The starting design is a 65-residue minibinder that lays two helices against a mostly helical surface of its target, a DeoR-like protein with an HTH domain from Bacillaceae. All structures and binding effects described here come from computation, not from experiment.

Target sequence: MIEEALKKTIRVLSLFEMLNNGEIIRKKEAAERFKVSEKTIHRDLKEINIYYSKYKYNTLVNSVAYNRVEKGYFLKVRNT

Starting design: DVIDVSALSGSTRRLIRQFREIGRRIRARERRASDAGQRAIVANLLDFYRIREPRFLRAIRRELQ

Modelled complex:
């Protein structure tokens, strides 16, 4: 459906912006904010990781990683 | 391409405005970026936004068909 696809695009862009701002994304909090399941948030974060695996530049190596202390996801940045 | 939004629901038009607002926010940040770290963040945001934009527009066009 069109509204769900549009909502997904906006949600994924928002998560991407949060990660690039250095925010820790906790699935439960994000699910409540965007009114979706935690599984949906996890799937969105995996999609962002796929983006980095396909479209990253050689000078930056980024990935979405899990921080066990903060219990949330963050953007791991490494120069090459 | 110009999309006739008059056939879209109010909620769909609101989502389109939200998408455009994200783009405006990234471009405002681009104008403010003053060091390499800030410019790298903006480059990531613009790149991802531009990749998602065709998908967003295709979803709208499919609904209008």
């Amino acid at each position: 459906m069109i509204e769900e696809a549009l909502k997904k695009t906006i949600r994924v862009l928002s998560l991407f912006e949060m990660l690039n701002n250095g925010e820790i994304i906790r699935k439960k909090e994000a699910a409540e904010r965007f009114k979706v399941s935690e599984k949906t948030i996890h799937r969105d974060l995996k999609e962002i990781n796929i983006y980095y695996s396909k479209y990253k530049y050689n000078t930056l190596v980024n990935s979405v990683a899990y921080n066990r202390v903060e219990k949330g996801y963050f953007l791991k940045v490494r120069n090459t | 391409d110009v999309i006739d939004v008059s056939a879209l629901s109010g909620s769909t038009r609101r989502l389109i405005r939200q998408f455009r607002e994200i783009g405006r926010r990234i471009r405002a940040r681009e104008r403010r970026a003053s060091d390499a770290g800030q410019r790298a963040i903006v480059a990531n945001l613009l790149d991802f936004y531009r990749i998602r934009e065709p998908r967003f527009l295709r979803a709208i066009r499919r609904e209008l068909q």

From the binder's first helix, L15, F19 and I22 cover a stretch of the target that includes L6, I10 and L13. From the second, L45, F48 and F56 rest on a strip running from target L6 to N20. Polar contacts line the edges, including salt bridges from binder R25 to target E17 and from binder R52 and R55 to target E47.

All mutations are in the binder. Each step is compared with the working design, the best so far.

## Step 1

Problem: What does A40Q do in the second helix?

Solution: Predicted affinity is about the same. The alanine only grazes target L60, and the longer glutamine finds no steady partner. The starting design stays.

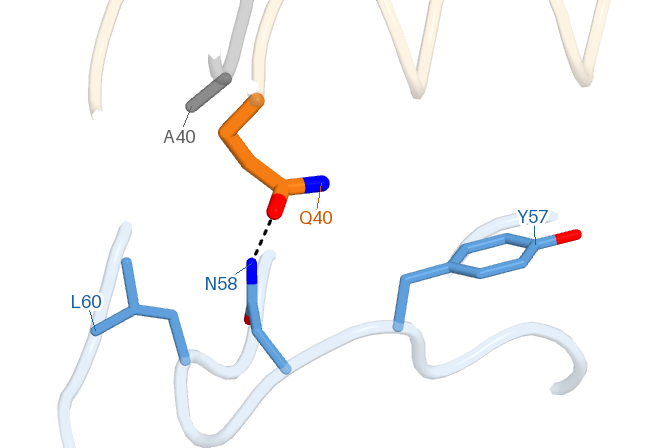
A40Q near target Y57, N58 and L60, with the old side chain gray, the new one orange and target residues blue. These views use one predicted model apiece and draw its polar contacts as dashes; a bond that most other predictions lack is treated as absent in the text.

## Step 2

Problem: How does I41F fare in the second helix?

Solution: It is computed to be unfavorable and is dropped. Isoleucine packs against target N20, whereas phenylalanine only brushes N20, L75 and V77. The ring may fit this edge poorly, even though binder A43 gains contact with target Y57.

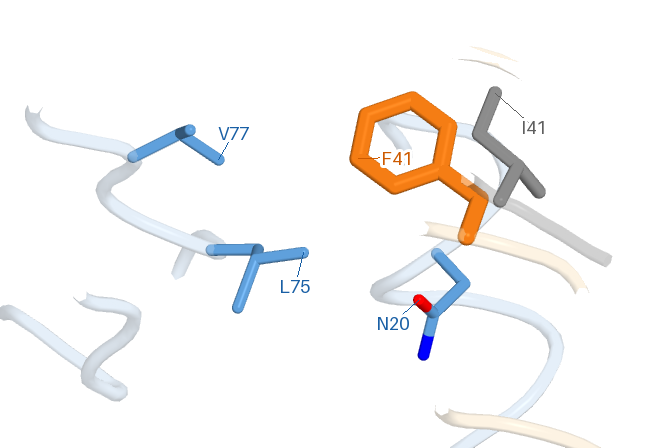
I41F with target N20, L75 and V77.

## Step 3

Problem: What follows from R25Y+R52P, one mutation in each helix?

Solution: The predicted loss is large, and the pair is discarded. The arginines formed salt bridges with target E17 and E47, and the variant cannot be placed reliably on the target. Lost charge pairing and a helix-disrupting proline could both contribute.

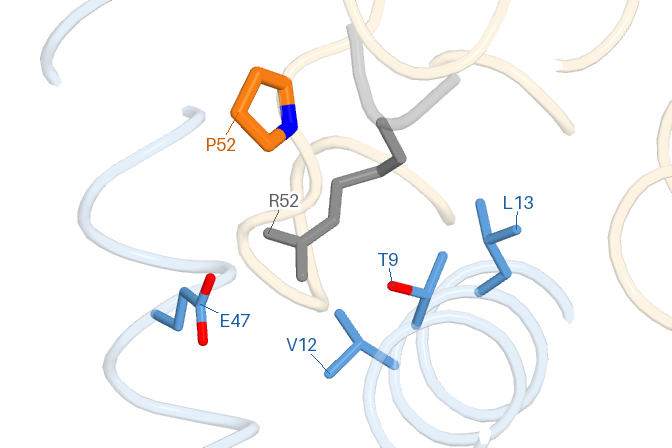
R52P laid onto the earlier design's pose, with target T9, V12, L13 and E47.

## Step 4

Problem: How does I22F compare in the first helix?

Solution: The predicted effect is neutral, so I22 stays. Phenylalanine keeps the contact with target L13 and reaches S14 and E17. Meanwhile, binder R52 leaves target L13 and binder D47 loses its hydrogen bond to target Y51, possibly offsetting the added packing.

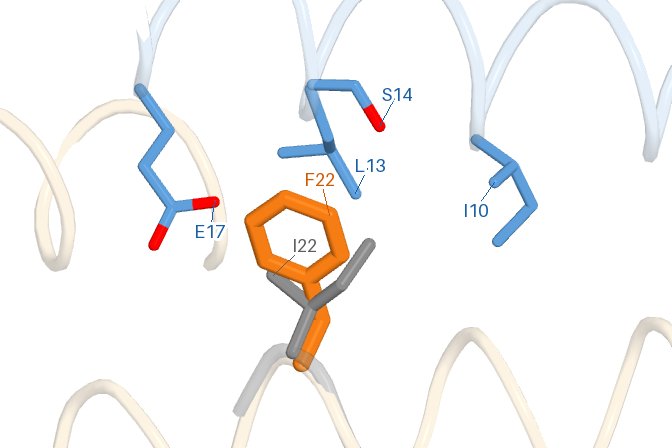
I22F with target I10, L13, S14 and E17.

## Step 5

Problem: What is the effect of F19L+E63A?

Solution: The variant is a far poorer predicted binder and is set aside. Binder F19 lay against target T9 and L13, and binder E63 against target I2. No dependable pose emerges afterward. Shrinking the ring could leave a gap, but this step cannot separate the mutations.

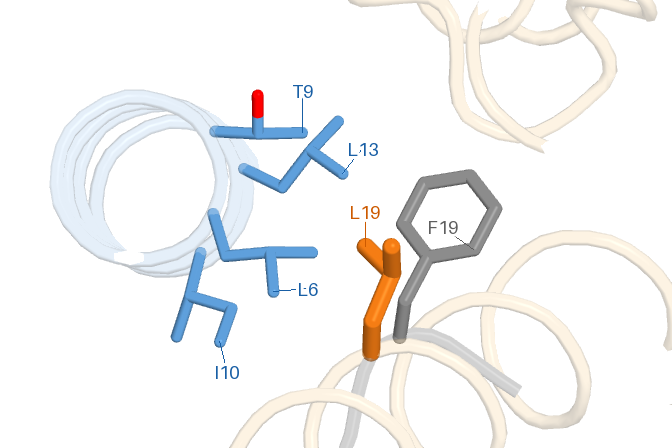
F19L with target L6, T9, I10 and L13.

## Step 6

Problem: How does the second helix respond to F48A+R52N?

Solution: Predicted affinity is lower, and neither mutation is kept. Binder F48 spans target V12, L13, F16 and Y51, while alanine reaches only F16. Asparagine touches target T9 but gives up the arginine's contacts with L13 and E47. Reduced hydrophobic burial is a plausible cause, though either mutation may contribute.

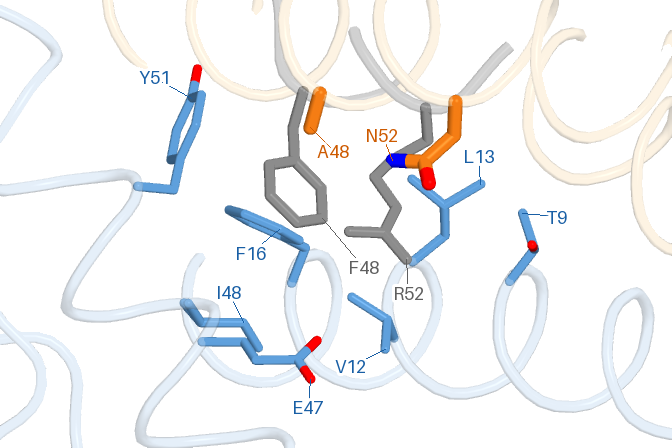
F48A+R52N with target T9, V12, L13, F16, E47, I48 and Y51.

## Step 7

Problem: What does S11A do near the start of the first helix?

Solution: Predicted binding is essentially unchanged. Alanine lacks the hydroxyl that hydrogen-bonds to target E3, and it scarcely meets that residue. The bond appears dispensable, but with no gain, S11 stays.

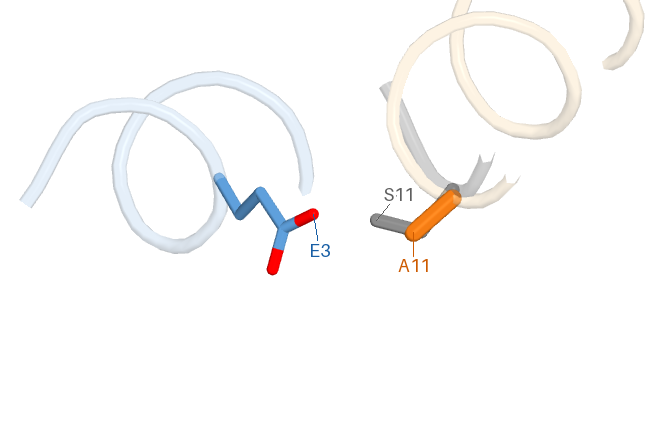
S11A beside target E3.

## Step 8

Problem: And what about S11P?

Solution: There is no clear predicted gain or loss, and the working design stands. Proline also gives up the hydrogen bond to target E3. It is often tolerated in a helix's first turn, which may explain its mildness here.

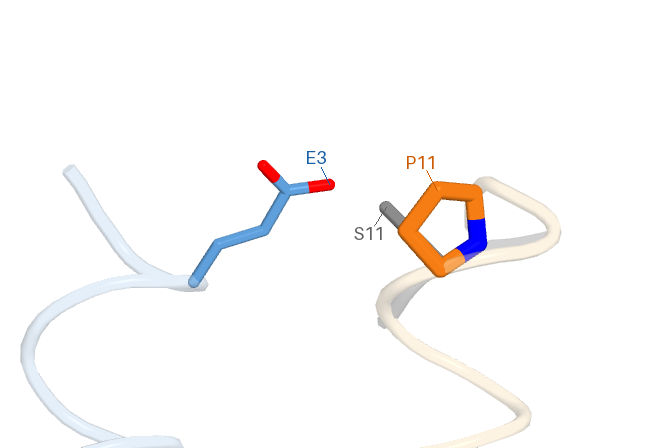
S11P beside target E3.

## Step 9

Problem: What comes of Y49I+E63D in the second helix?

Solution: The predicted effect is strongly negative, so the pair is dropped. Position 49 still meets target L13, and position 63 still meets target I2. Binder I60 leaves target L6, while binder N44 and D47 gain contacts with target Y51 and Y57, respectively. These shifts do not readily explain so large a loss.

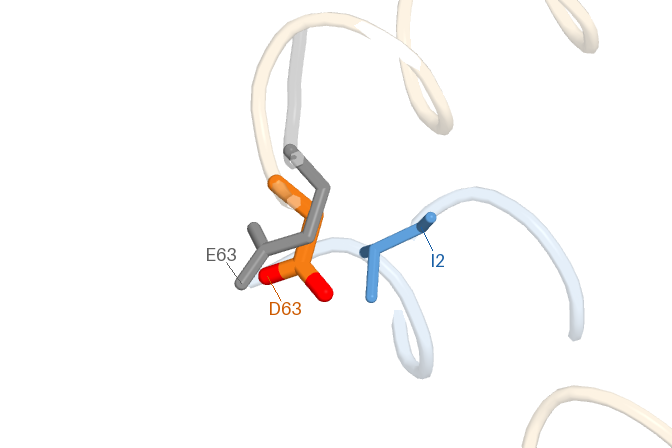
E63D beside target I2.

## Step 10

Problem: How does L45A+F48A fare in the second helix?

Solution: Predicted affinity is much lower, and both are discarded. Binder L45 covered target F16, E17 and N20, but alanine barely reaches N20. Position 48 again retains only target F16. Together, the truncations probably hollow out the hydrophobic center of the interface.

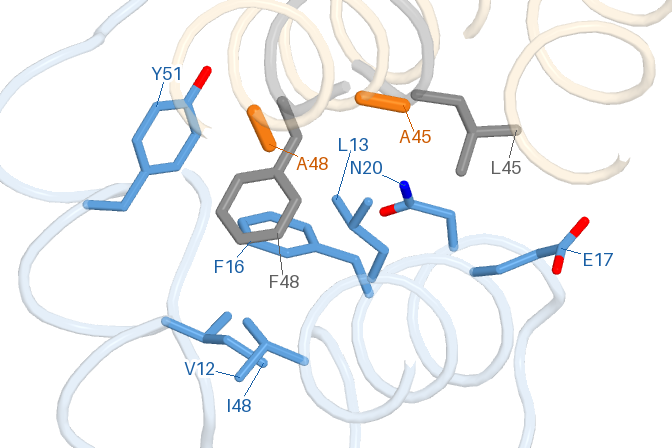
L45A+F48A with target V12, L13, F16, E17, N20, I48 and Y51.

## Step 11

Problem: What does L45N+F48W do at those positions?

Solution: This variant is a poorer predicted binder and is not kept. Asparagine hydrogen-bonds to target N20 but loses E17, while tryptophan retains the phenylalanine's partners and adds target I48. Binder L15 loses target E3 and I10. A polar group beside target F16, or a bulkier ring shifting the fit, could be responsible.

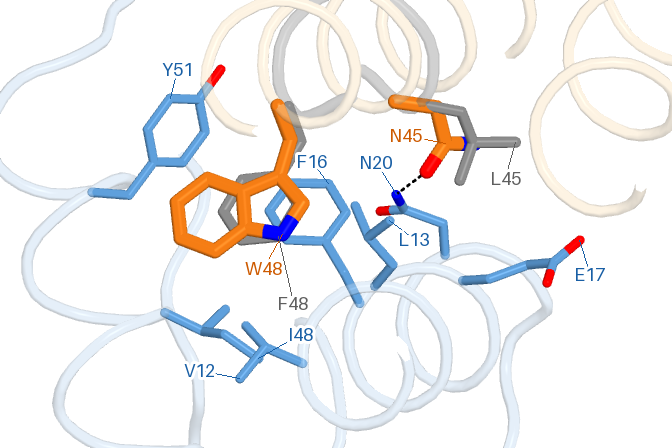
L45N+F48W with target V12, L13, F16, E17, N20, I48 and Y51.

## Step 12

Problem: How does R52H compare in the second helix?

Solution: It is computed to be favorable and enters the working design. Histidine gives up the salt bridge to target E47, keeps L13 and adds T9. A compact ring may suit this partly hydrophobic spot better than a long, charged side chain.

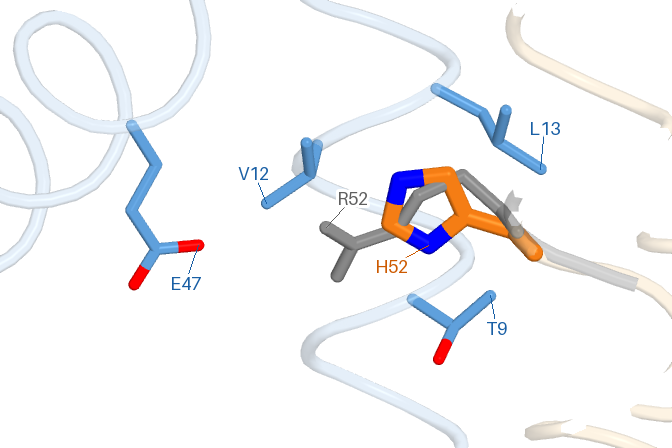
R52H with target T9, V12, L13 and E47.

## Step 13

Problem: What is the effect of D47H+I51L, a helical turn apart?

Solution: Predicted affinity is higher, and both are carried forward. In the working design, binder D47 hydrogen-bonds to target Y57 and binder I51 touches target Y51. The new histidine and leucine each pack against target Y51 and Y55, and the histidine also hydrogen-bonds to Y51.

Binder N44 gains a hydrogen bond to target Y51, and binder R55 pairs with target E47, though binder H52 leaves target T9. Fuller coverage of the tyrosines may explain the gain, but this step credits neither mutation alone.

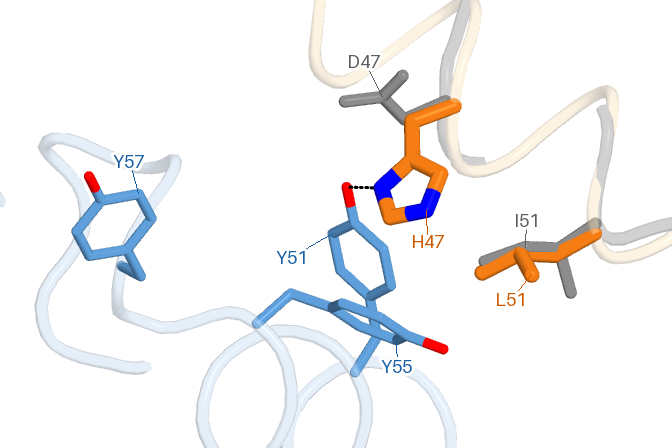
D47H+I51L with target Y51, Y55 and Y57.

## Step 14

Problem: What does A40Q+Y49F do in the second helix?

Solution: The predicted effect is about nil, so neither is adopted. Glutamine now hydrogen-bonds to the backbone of target N58 and packs against T59 and L60, while binder N44 loses its bond to target Y51. Phenylalanine keeps the contact with target L13, suggesting that the tyrosine hydroxyl matters little.

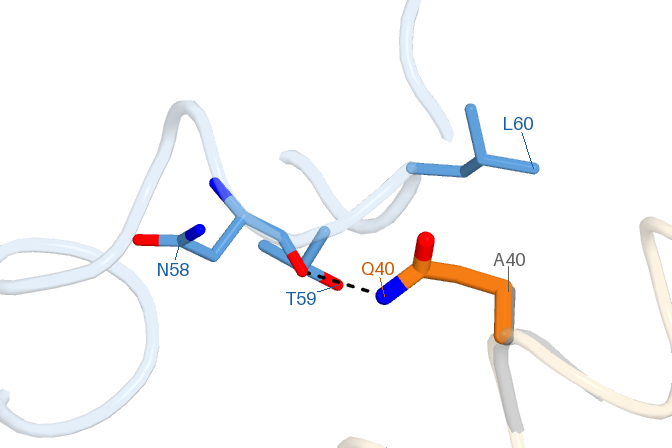
A40Q with target N58, T59 and L60.

## Step 15

Problem: How does Y49F+E63A fare?

Solution: Predicted affinity holds about level, and the working design stays. The new residues still touch target L13 and I2, respectively. Tolerance of E63A here points toward F19L as the cause of the loss in step 5, although the surrounding sequence differs.

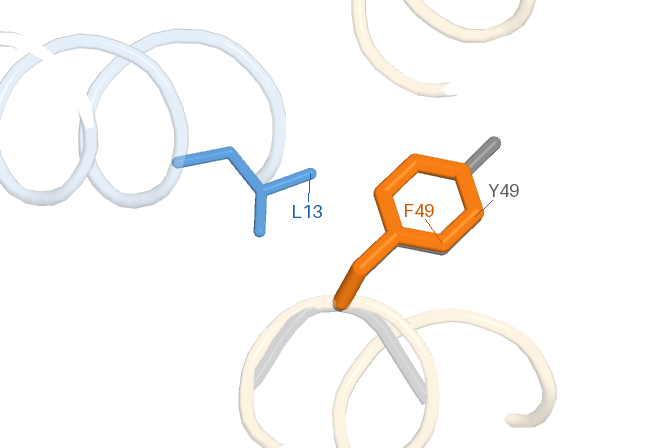
Y49F beside target L13.

## Step 16

Problem: What follows from the reversal L51I?

Solution: It makes an equally good predicted binder, or nearly so, and L51 stays. Isoleucine packs against target Y51 and Y55 just as leucine does. This suggests that D47H supplied most of the gain in step 13.

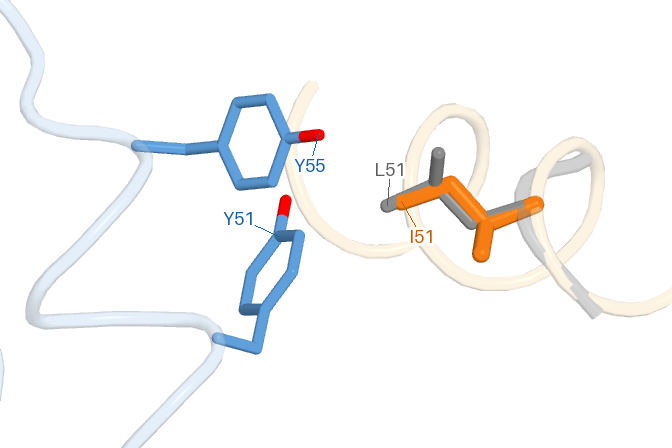
L51I with target Y51 and Y55.

## The final design

The best design carries D47H+I51L+R52H and is a far better predicted binder than the start. In its confidently modelled interface, binder H52 packs against target L13 and hydrogen-bonds to target E47.

Final sequence: DVIDVSALSGSTRRLIRQFREIGRRIRARERRASDAGQRAIVANLLHFYRLHEPRFLRAIRRELQ

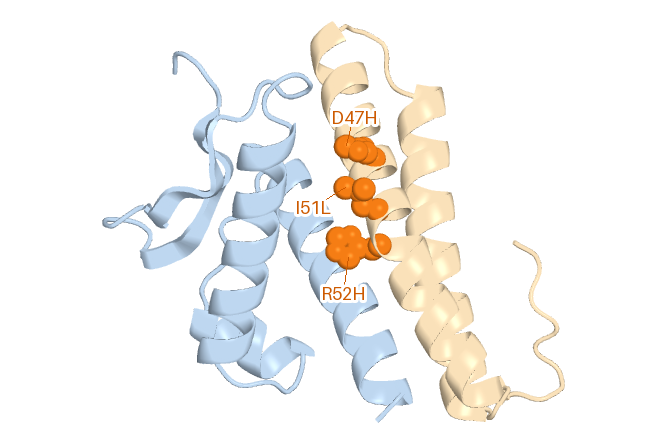
The final complex, with the target pale blue, the binder pale orange and side chains that differ from the start as orange spheres.

## What this target wants

The predictions favor hydrophobic coverage of the target strip from L6 to F16, supplied by binder F19, L45 and F48 and flanked by L15 and F56. The evidence for the central three comes from paired mutations, and the flanking two are untested.

They also favor histidine at binder position 52, beside target L13 and E47, and at position 47, against target Y51 and Y55. Leucine or isoleucine serves at binder position 51, and tyrosine or phenylalanine at 49. Binder R25 and R55 provide salt bridges at the edges, while positions 11, 22 and 40 tolerate the substitutions tried.

The predictions argue against shrinking the central hydrophobic residues, placing phenylalanine at position 41, and using the pairs R25Y+R52P, L45N+F48W or Y49I+E63D. Added contacts alone do not reliably raise predicted affinity.